The target is a phage integrase central domain-containing protein from an unclassified Gilliamella.

Target sequence: MFFLSKLFKSTKPQTVNQWLDEYIKILDGRNLKPKTIEIKTYLIKVIRQQIGDNPLPQITPPDISKIIKIYTDQDKAPSAKCMYHLLKDVFREAYAHGWNDRNPAEP

Starting nanobody, numbered sequentially along the chain: DVQLVESGGGVVQPGGSLRLSCVASGYSVSDLINGWYRQAPGKEREKVAHILISGRLHYADSAKGRFTISRDESKNTVYLQMNSLRPEDTAAYYCRAFDLRTAEPYWGQGTLVTVSS

Predicted complex (target, then binder):
């Protein structure tokens, strides 16, 4: 009689999208108002469109700058600032979890 | 298909209570952010309460201390218990779900609450 069964081990996220699926759980658990979480989720949708399929450890500062440029090209400096702060936090959390060796959004 | 069906609205006197129900299908109520909104005639739709995926609760100032949001995963239902109702609570009440992965909102058709003497 076998008492133990094999369980699926938690896996390292391979792509930015896989990491973002975990990151939204972190957002949900923070002491943030629901509207704030929803606004960040709309920004995350843009991140997914730009780099979602890319390998997580291979994201570079130019990849970050390209996303920010979307907003600065439209004279949306407040939105650019919000996106930059979000990208910093997304990759800071990835670094803190050991998924990246550095934060590509930091200088 | 995600569907949300509200029920439990009606006419009640000031100081009364009602419990609204929102039965969800096409998703588990524990997988999305669920909330209640309301819209009085001629006014913009406004937030009443949210229950996050984690179970954290948030209330509008007008609802704090009087209303309680909850969910029952076994019935796939979200509730709004409304106590100490006032005439200004008169509105159509809408259940809402929000998918964090897709940024997609889903709305019910609404249930009418009337608070009058």
């Amino acid at each position: 009689m076998f008492f133990l069964s094999k369980l699926f081990k938690s896996t390292k996220p391979q792509t930015v999208n896989q990491w973002l699926d975990e990151y939204i759980k972190i957002l949900d658990g923070r002491n943030l108002k629901p509207k704030t979480i929803e606004i960040k989720t709309y920004l995350i949708k843009v991140i997914r469109q730009q780099i979602g399929d890319n390998p997580l450890p291979q994201i570079t500062p130019p990849d970050i700058s390209k996303i920010i440029k979307i907003y600065t090209d439209q004279d949306k400096a407040p939105s650019a600032k919000c996106m930059y702060h979000l990208l910093k936090d997304v990759f800071r959390e990835a670094y803190a979890h050991g998924w990246n060796d550095r934060n590509p959004a930091e200088p | 298909d995600v569907q949300l069906v509200e029920s439990g609205g009606g006419v009640v006197q000031p100081g009364g209570s009602l419990r609204l129900s929102c039965v969800a299908s096409g998703y588990s109520v524990s997988d999305l952010i669920n909330g209640w909104y309301r819209q009085a005639p001629g006014k913009e739709r406004e937030k009443v309460a949210h229950i996050l995926i984690s179970g954290r609760l948030h209330y509008a100032d007008s609802a704090k201390g009087r209303f309680t949001i909850s969910r029952d995963e076994s019935k796939n239902t979200v509730y709004l218990q409304m106590n100490s109702l006032r005439p200004e609570d008169t509105a159509a009440y809408y259940c809402r779900a929000f998918d964090l992965r897709t940024a997609e909102p889903y709305w019910g058709q609404g249930t009418l609450v009337t608070v009058s003497s």

All structures and outcomes described here are computed predictions, not laboratory measurements.

The first design makes the substitution Arg96→Leu in the binder's CDR3, where the arginine forms a salt bridge with the target's Glu38. It ranks far worse than the starting design, and the model cannot place it reliably. Leucine has no charge to offer the glutamate, which probably accounts for the loss.

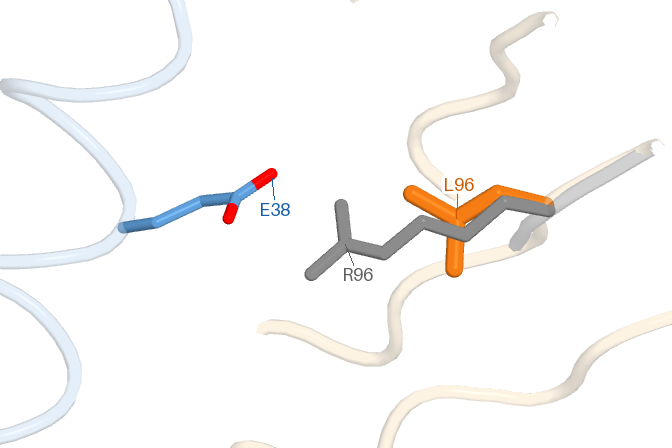
Arg96→Leu laid onto the earlier pose beside Glu38, with the old side chain in gray, the new one in orange and the target's residues in blue. In every panel, a dashed line is a polar contact in that particular model; the text follows the consensus of the predictions, so the two can differ.

Ser54→Val changes a CDR2 residue that hydrogen-bonds to the target's Asp28 through both backbone and side chain. By the model, this design is far less likely to bind. No dependable pose emerges, perhaps because valine puts a greasy branch where the aspartate had a hydroxyl partner.

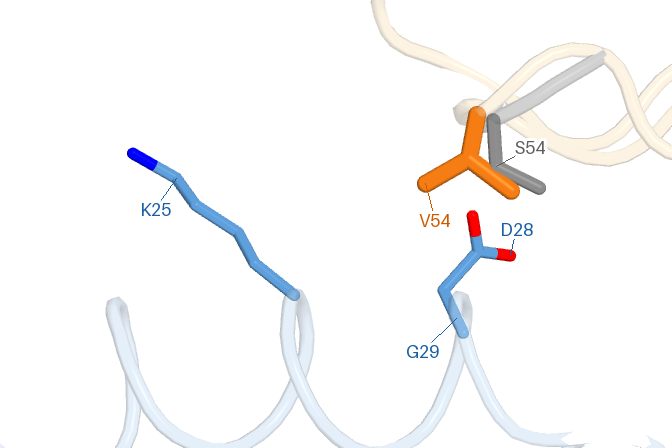
Ser54→Val near the target's Lys25, Asp28 and Gly29.

In CDR3, Asp99→Thr replaces a residue that only grazes the target's Thr41. The design ranks worse, and its position on the target is uncertain. So faint a contact does not explain the drop, though the aspartate may help shape the loop.

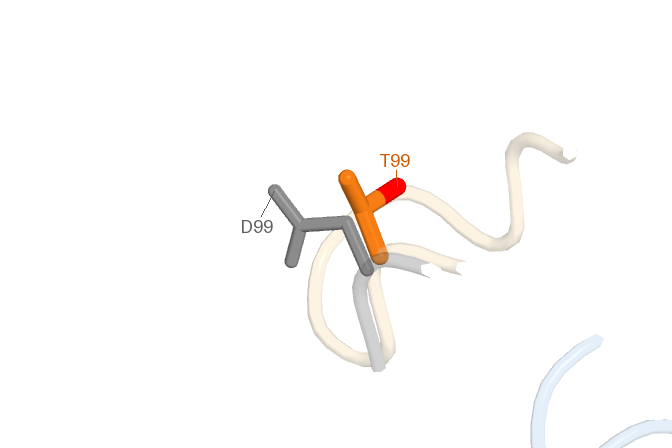
Asp99→Thr, with no target residue close enough to be drawn.

Ala103→Val enlarges a CDR3 side chain that rests against the target's Thr41 and Tyr42. The ranking falls a long way, with no clear binding arrangement. There may be room against this helix for a methyl group but not for a branched side chain.

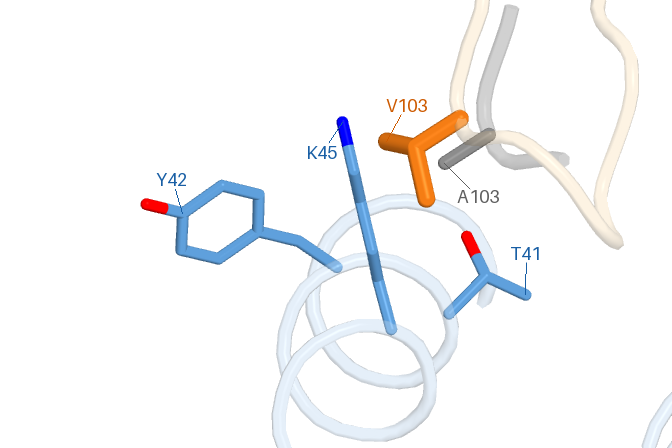
Ala103→Val beside the target's Thr41, Tyr42 and Lys45.

Next is Ile53→Met in CDR2, where isoleucine lies against the target's Asp28 and hydrogen-bonds to it through the backbone. This design ranks better and becomes the baseline. Methionine keeps both interactions, and the backbone of the binder's Arg101 gains a hydrogen bond to the target's Arg48. A flexible, unbranched side chain may let the nanobody settle more comfortably.

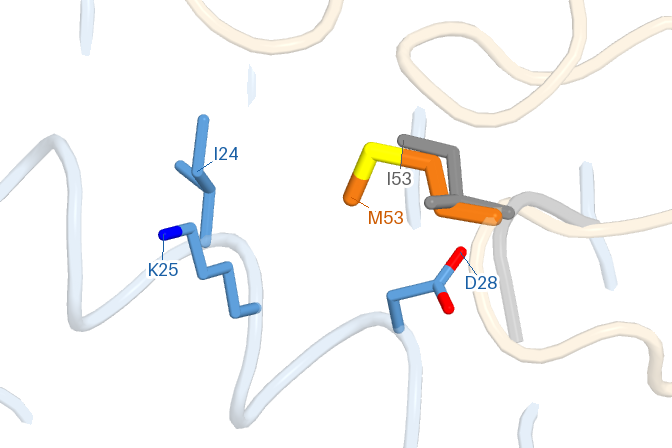
Ile53→Met near the target's Ile24, Lys25 and Asp28.

Phe98→Tyr adds a hydroxyl to the CDR3 ring that sits on the target's Glu38, Thr41 and Tyr42. The model rates the design far less likely to bind and finds no trustworthy pose. The contacts do not reveal why such a small addition costs so much in this baseline.

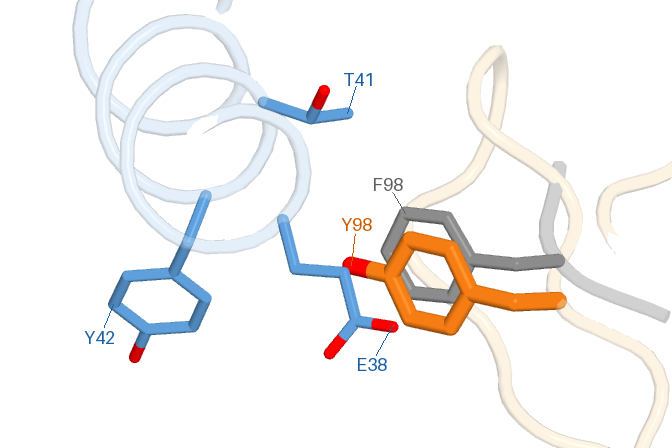
Phe98→Tyr beside the target's Glu38, Thr41 and Tyr42.

Met53→Ala/Arg101→Tyr/Thr102→Tyr alters CDR2 and CDR3 together. Met53 touches the target's Asp28, Arg101 contacts Ile24 and Arg48, and Thr102 just brushes Lys45. The combination ranks far worse and cannot be positioned with confidence. Lost packing at position 53 or crowding by the new rings could be responsible, but the effects cannot be separated.

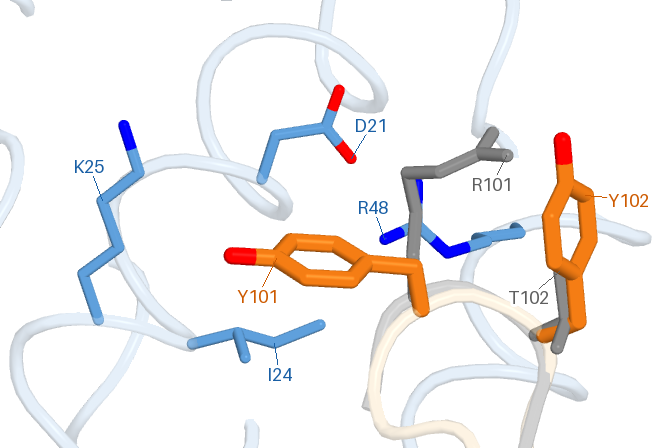
Arg101→Tyr/Thr102→Tyr near the target's Asp21, Ile24, Lys25 and Arg48.

Met53→Thr changes only the binder residue lying against the target's Asp28. It ranks far below the baseline, without a settled pose. Threonine can make the same backbone hydrogen bond in principle, so the likelier problem is its short, polar side chain. Isoleucine and methionine both offer more nonpolar surface.

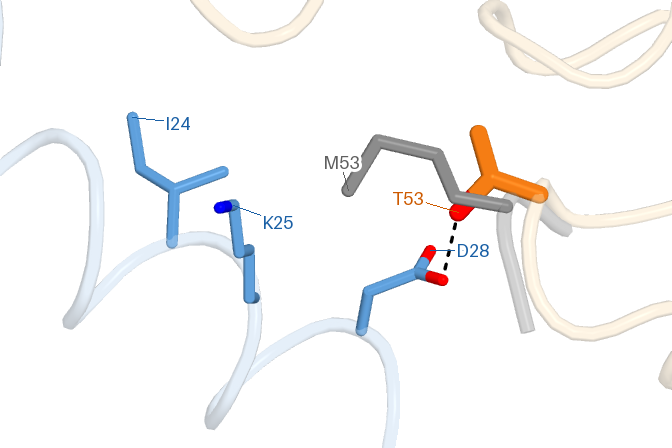
Met53→Thr near the target's Ile24, Lys25 and Asp28.

Ile33→Val/Ser54→Glu/Arg56→Glu spans CDR1 and CDR2. Ile33 lightly touches the target's Asp28 and Ile37, Ser54 hydrogen-bonds to Asp28, and Arg56 in this baseline only skims Gly29, Arg30 and Asn31. Predicted binding becomes far less likely, and the pose is unresolved. Placing glutamates near Asp28 and the loop's backbone carbonyls plausibly causes repulsion, although no one substitution can be blamed.

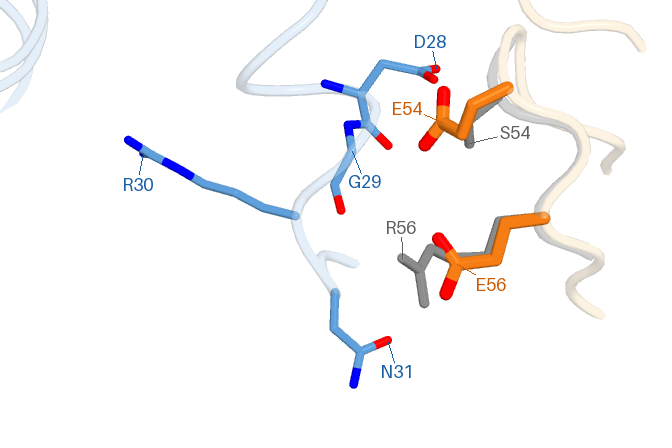
Ser54→Glu/Arg56→Glu laid onto the earlier pose near the target's Asp28, Gly29, Arg30 and Asn31.

Leu52→Phe puts a ring at a CDR2 position that currently contacts the target's Asp28. The design ranks better and is the new baseline. Phenylalanine keeps that contact and also reaches Pro34 and Ile37, while the binder's Arg56 comes to rest on the target's Arg30. The larger side chain appears to cover a nonpolar patch more fully than leucine does.

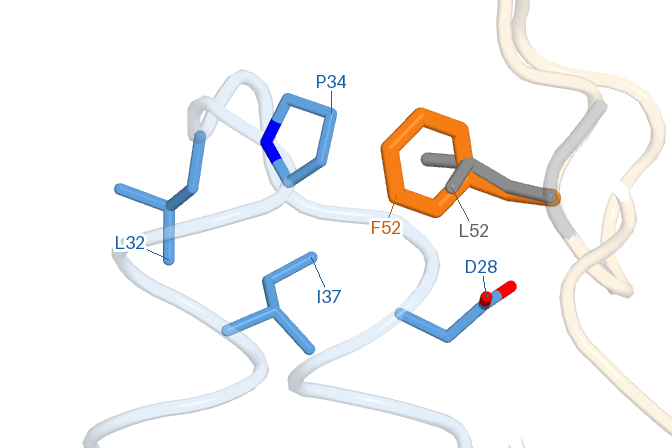
Leu52→Phe among the target's Asp28, Leu32, Pro34 and Ile37.

Phe98→Gly removes the CDR3 ring, which now lies on the target's Glu38 and Thr41. The result is a far worse ranking and no reliable placement. Glycine presumably leaves a gap against the helix and may also loosen the loop.

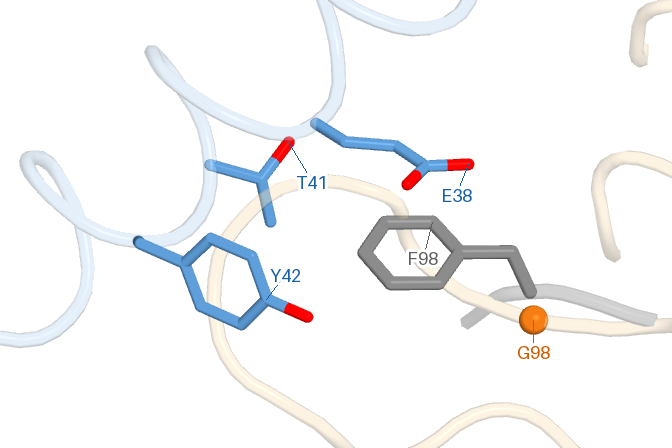
Phe98→Gly laid onto the earlier pose beside the target's Glu38, Thr41 and Tyr42.

In CDR1, Ile33→Met lengthens a side chain that makes only glancing contact with the target's Asp28 and Ile37. By the model this design is more likely to bind, so it takes over as the baseline. Methionine lies against Pro34 and Glu38, suggesting that its extra reach brings a marginal position properly into the interface.

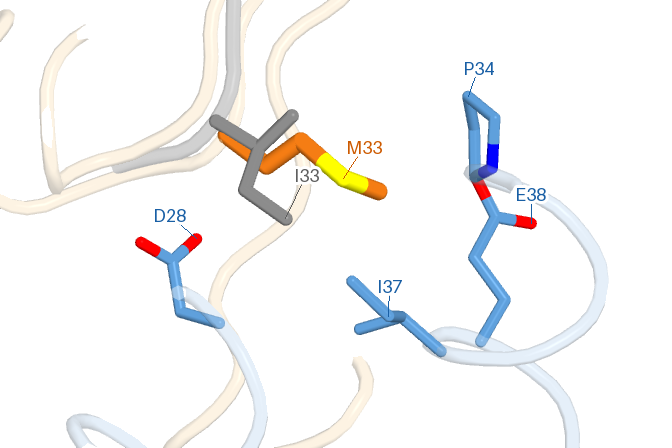
Ile33→Met near the target's Asp28, Pro34, Ile37 and Glu38.

His50→Ile/Arg56→Gln/His58→Ile reworks CDR2. Both histidines touch the target's Pro34, and His58 also meets Lys33. Arg56 now hydrogen-bonds to the backbone of Asp28, Arg30 and Leu32 and leans on Arg30 and Asn31. The design ranks far worse. The isoleucines still reach Pro34, but the Lys33 contact goes, glutamine merely rests on Gly29, and the binder's Met33 loses Pro34. The missing arginine hydrogen bonds are a likely contributor, though they are not tested alone.

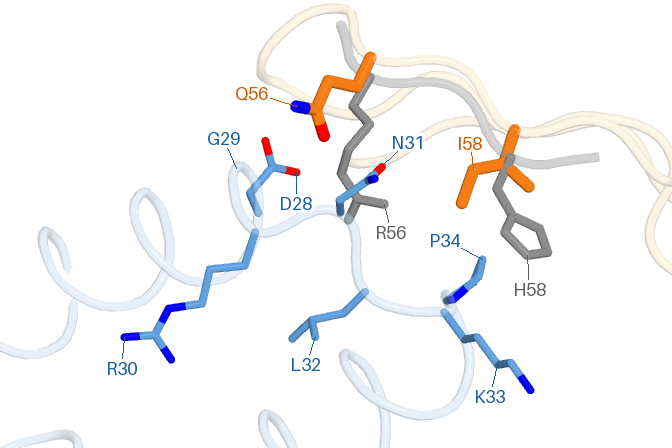
Arg56→Gln/His58→Ile along the target's stretch from Asp28 to Pro34.

His50→Leu changes just one of the binder's histidines on the target's Pro34. It ranks worse than the baseline. Leucine still touches the proline, but the binder's Met33 loses its own contact there, and His58 parts from the target's Lys33. The flat histidine ring may help hold its neighbours in place.

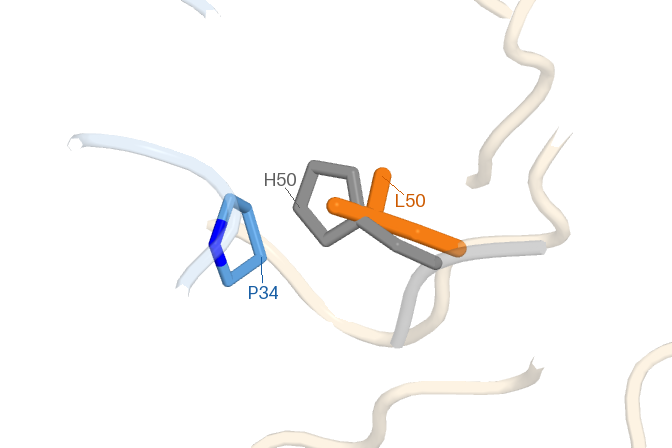
His50→Leu beside the target's Pro34.

Ser28→Thr/His58→Asp/Phe98→Tyr involves all three CDRs. The binder's Ser28 has no consistent target contact, His58 touches the target's Lys33 and Pro34, and Phe98 sits on Glu38 and Thr41. This design ranks better, and all three substitutions enter the baseline.

Thr28 stays off the interface. Asp58 forms a salt bridge with Lys33 while keeping Pro34, and Tyr98 retains its packing and adds a hydrogen bond to Thr41. The binder's Leu100 and Arg101 pick up the target's Asp28 and Asp21 respectively, while Phe52 leaves Asp28. The new polar pairings may explain the gain, but no substitution can be credited alone. Phe98→Tyr ranked far worse by itself in an earlier baseline, so its effect seems to depend on the surrounding sequence.

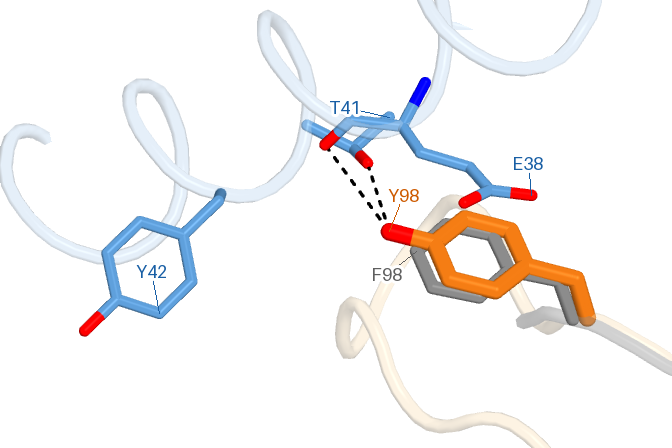
Phe98→Tyr beside the target's Glu38, Thr41 and Tyr42.

Tyr98→Glu swaps out the CDR3 ring that covers the target's Glu38 and hydrogen-bonds to Thr41. The model finds binding far less likely and offers no firm pose. Glutamate gives up the aromatic surface and probably repels Glu38 as well.

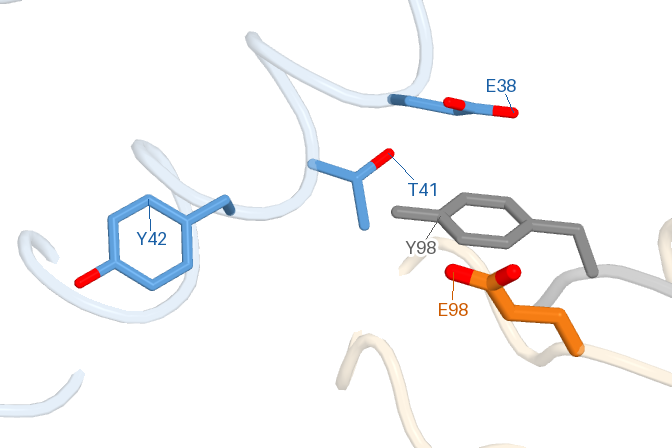
Tyr98→Glu near the target's Glu38, Thr41 and Tyr42.

Phe52→Arg brings a positive charge to the CDR2 position facing the target's Pro34 and Ile37. The design ranks worse. Arg52 touches Asp28 and Ile37 and hydrogen-bonds to the backbone of Asp28, Arg30 and Leu32, but misses Pro34. The binder's Arg56 loses its bonds to Asp28 and Arg30 and its packing on Arg30, gaining a hydrogen bond to Asn31. The two arginines seem to compete for one site.

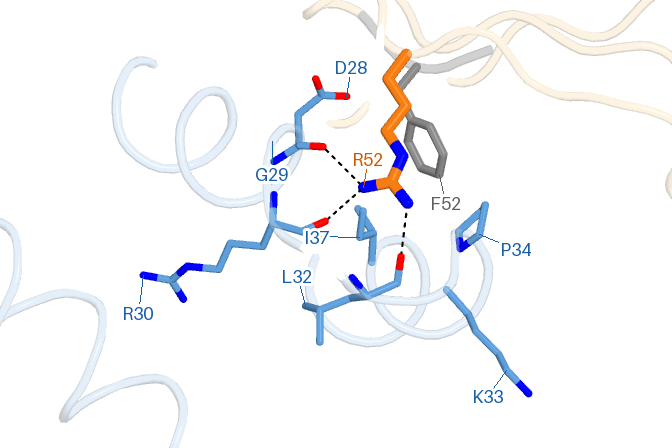
Phe52→Arg near the target's Asp28, Arg30, Leu32, Pro34 and Ile37.

The best design overall carries Ser28→Thr/Ile33→Met/Leu52→Phe/Ile53→Met/His58→Asp/Phe98→Tyr. It ranks far better than the starting nanobody, and its interface is predicted with confidence.

Final sequence: DVQLVESGGGVVQPGGSLRLSCVASGYTVSDLMNGWYRQAPGKEREKVAHIFMSGRLDYADSAKGRFTISRDESKNTVYLQMNSLRPEDTAAYYCRAYDLRTAEPYWGQGTLVTVSS

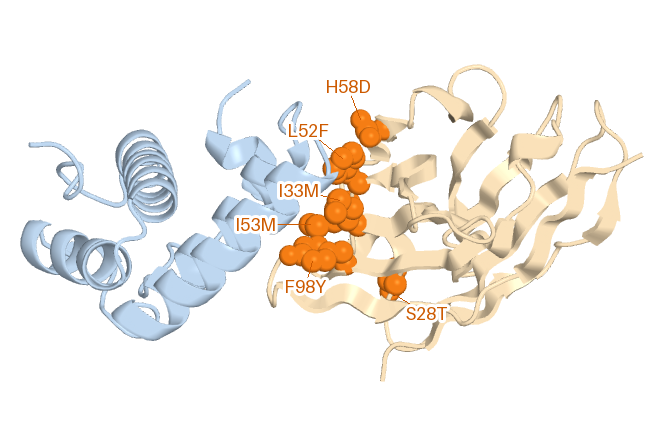
The final complex, with the target in pale blue, the binder in pale orange and the side chains that differ from the start as orange spheres.

Against this target, the predictions favor a binder that covers Pro34 and Ile37 with well-fitted side chains: a long, flexible Met33, an aromatic Phe52 and the ring of His50. Around the target's Asp28 and the loop after it, they favor a sizeable nonpolar residue at binder position 53, a small hydrogen-bonding Ser54, and Arg56 to engage the backbone.

Along the target's helix from Ile37 to Lys45, the preferred CDR3 has an aromatic ring at 98, a small Ala103, and a nonpolar Leu100 that also reaches Ile24. Opposite charges pair up in the modelled complex, with the binder's Arg96, Asp58 and Glu104 meeting the target's Glu38, Lys33 and Lys45 respectively.

The predictions argue against acidic side chains facing the target's Asp28 or Glu38, and against another arginine beside the binder's Arg56. They also discourage removing the binder's charge at 96 or ring at 98, putting valine at 54 or 103, and assuming that a barely contacting residue such as Asp99 is free to change.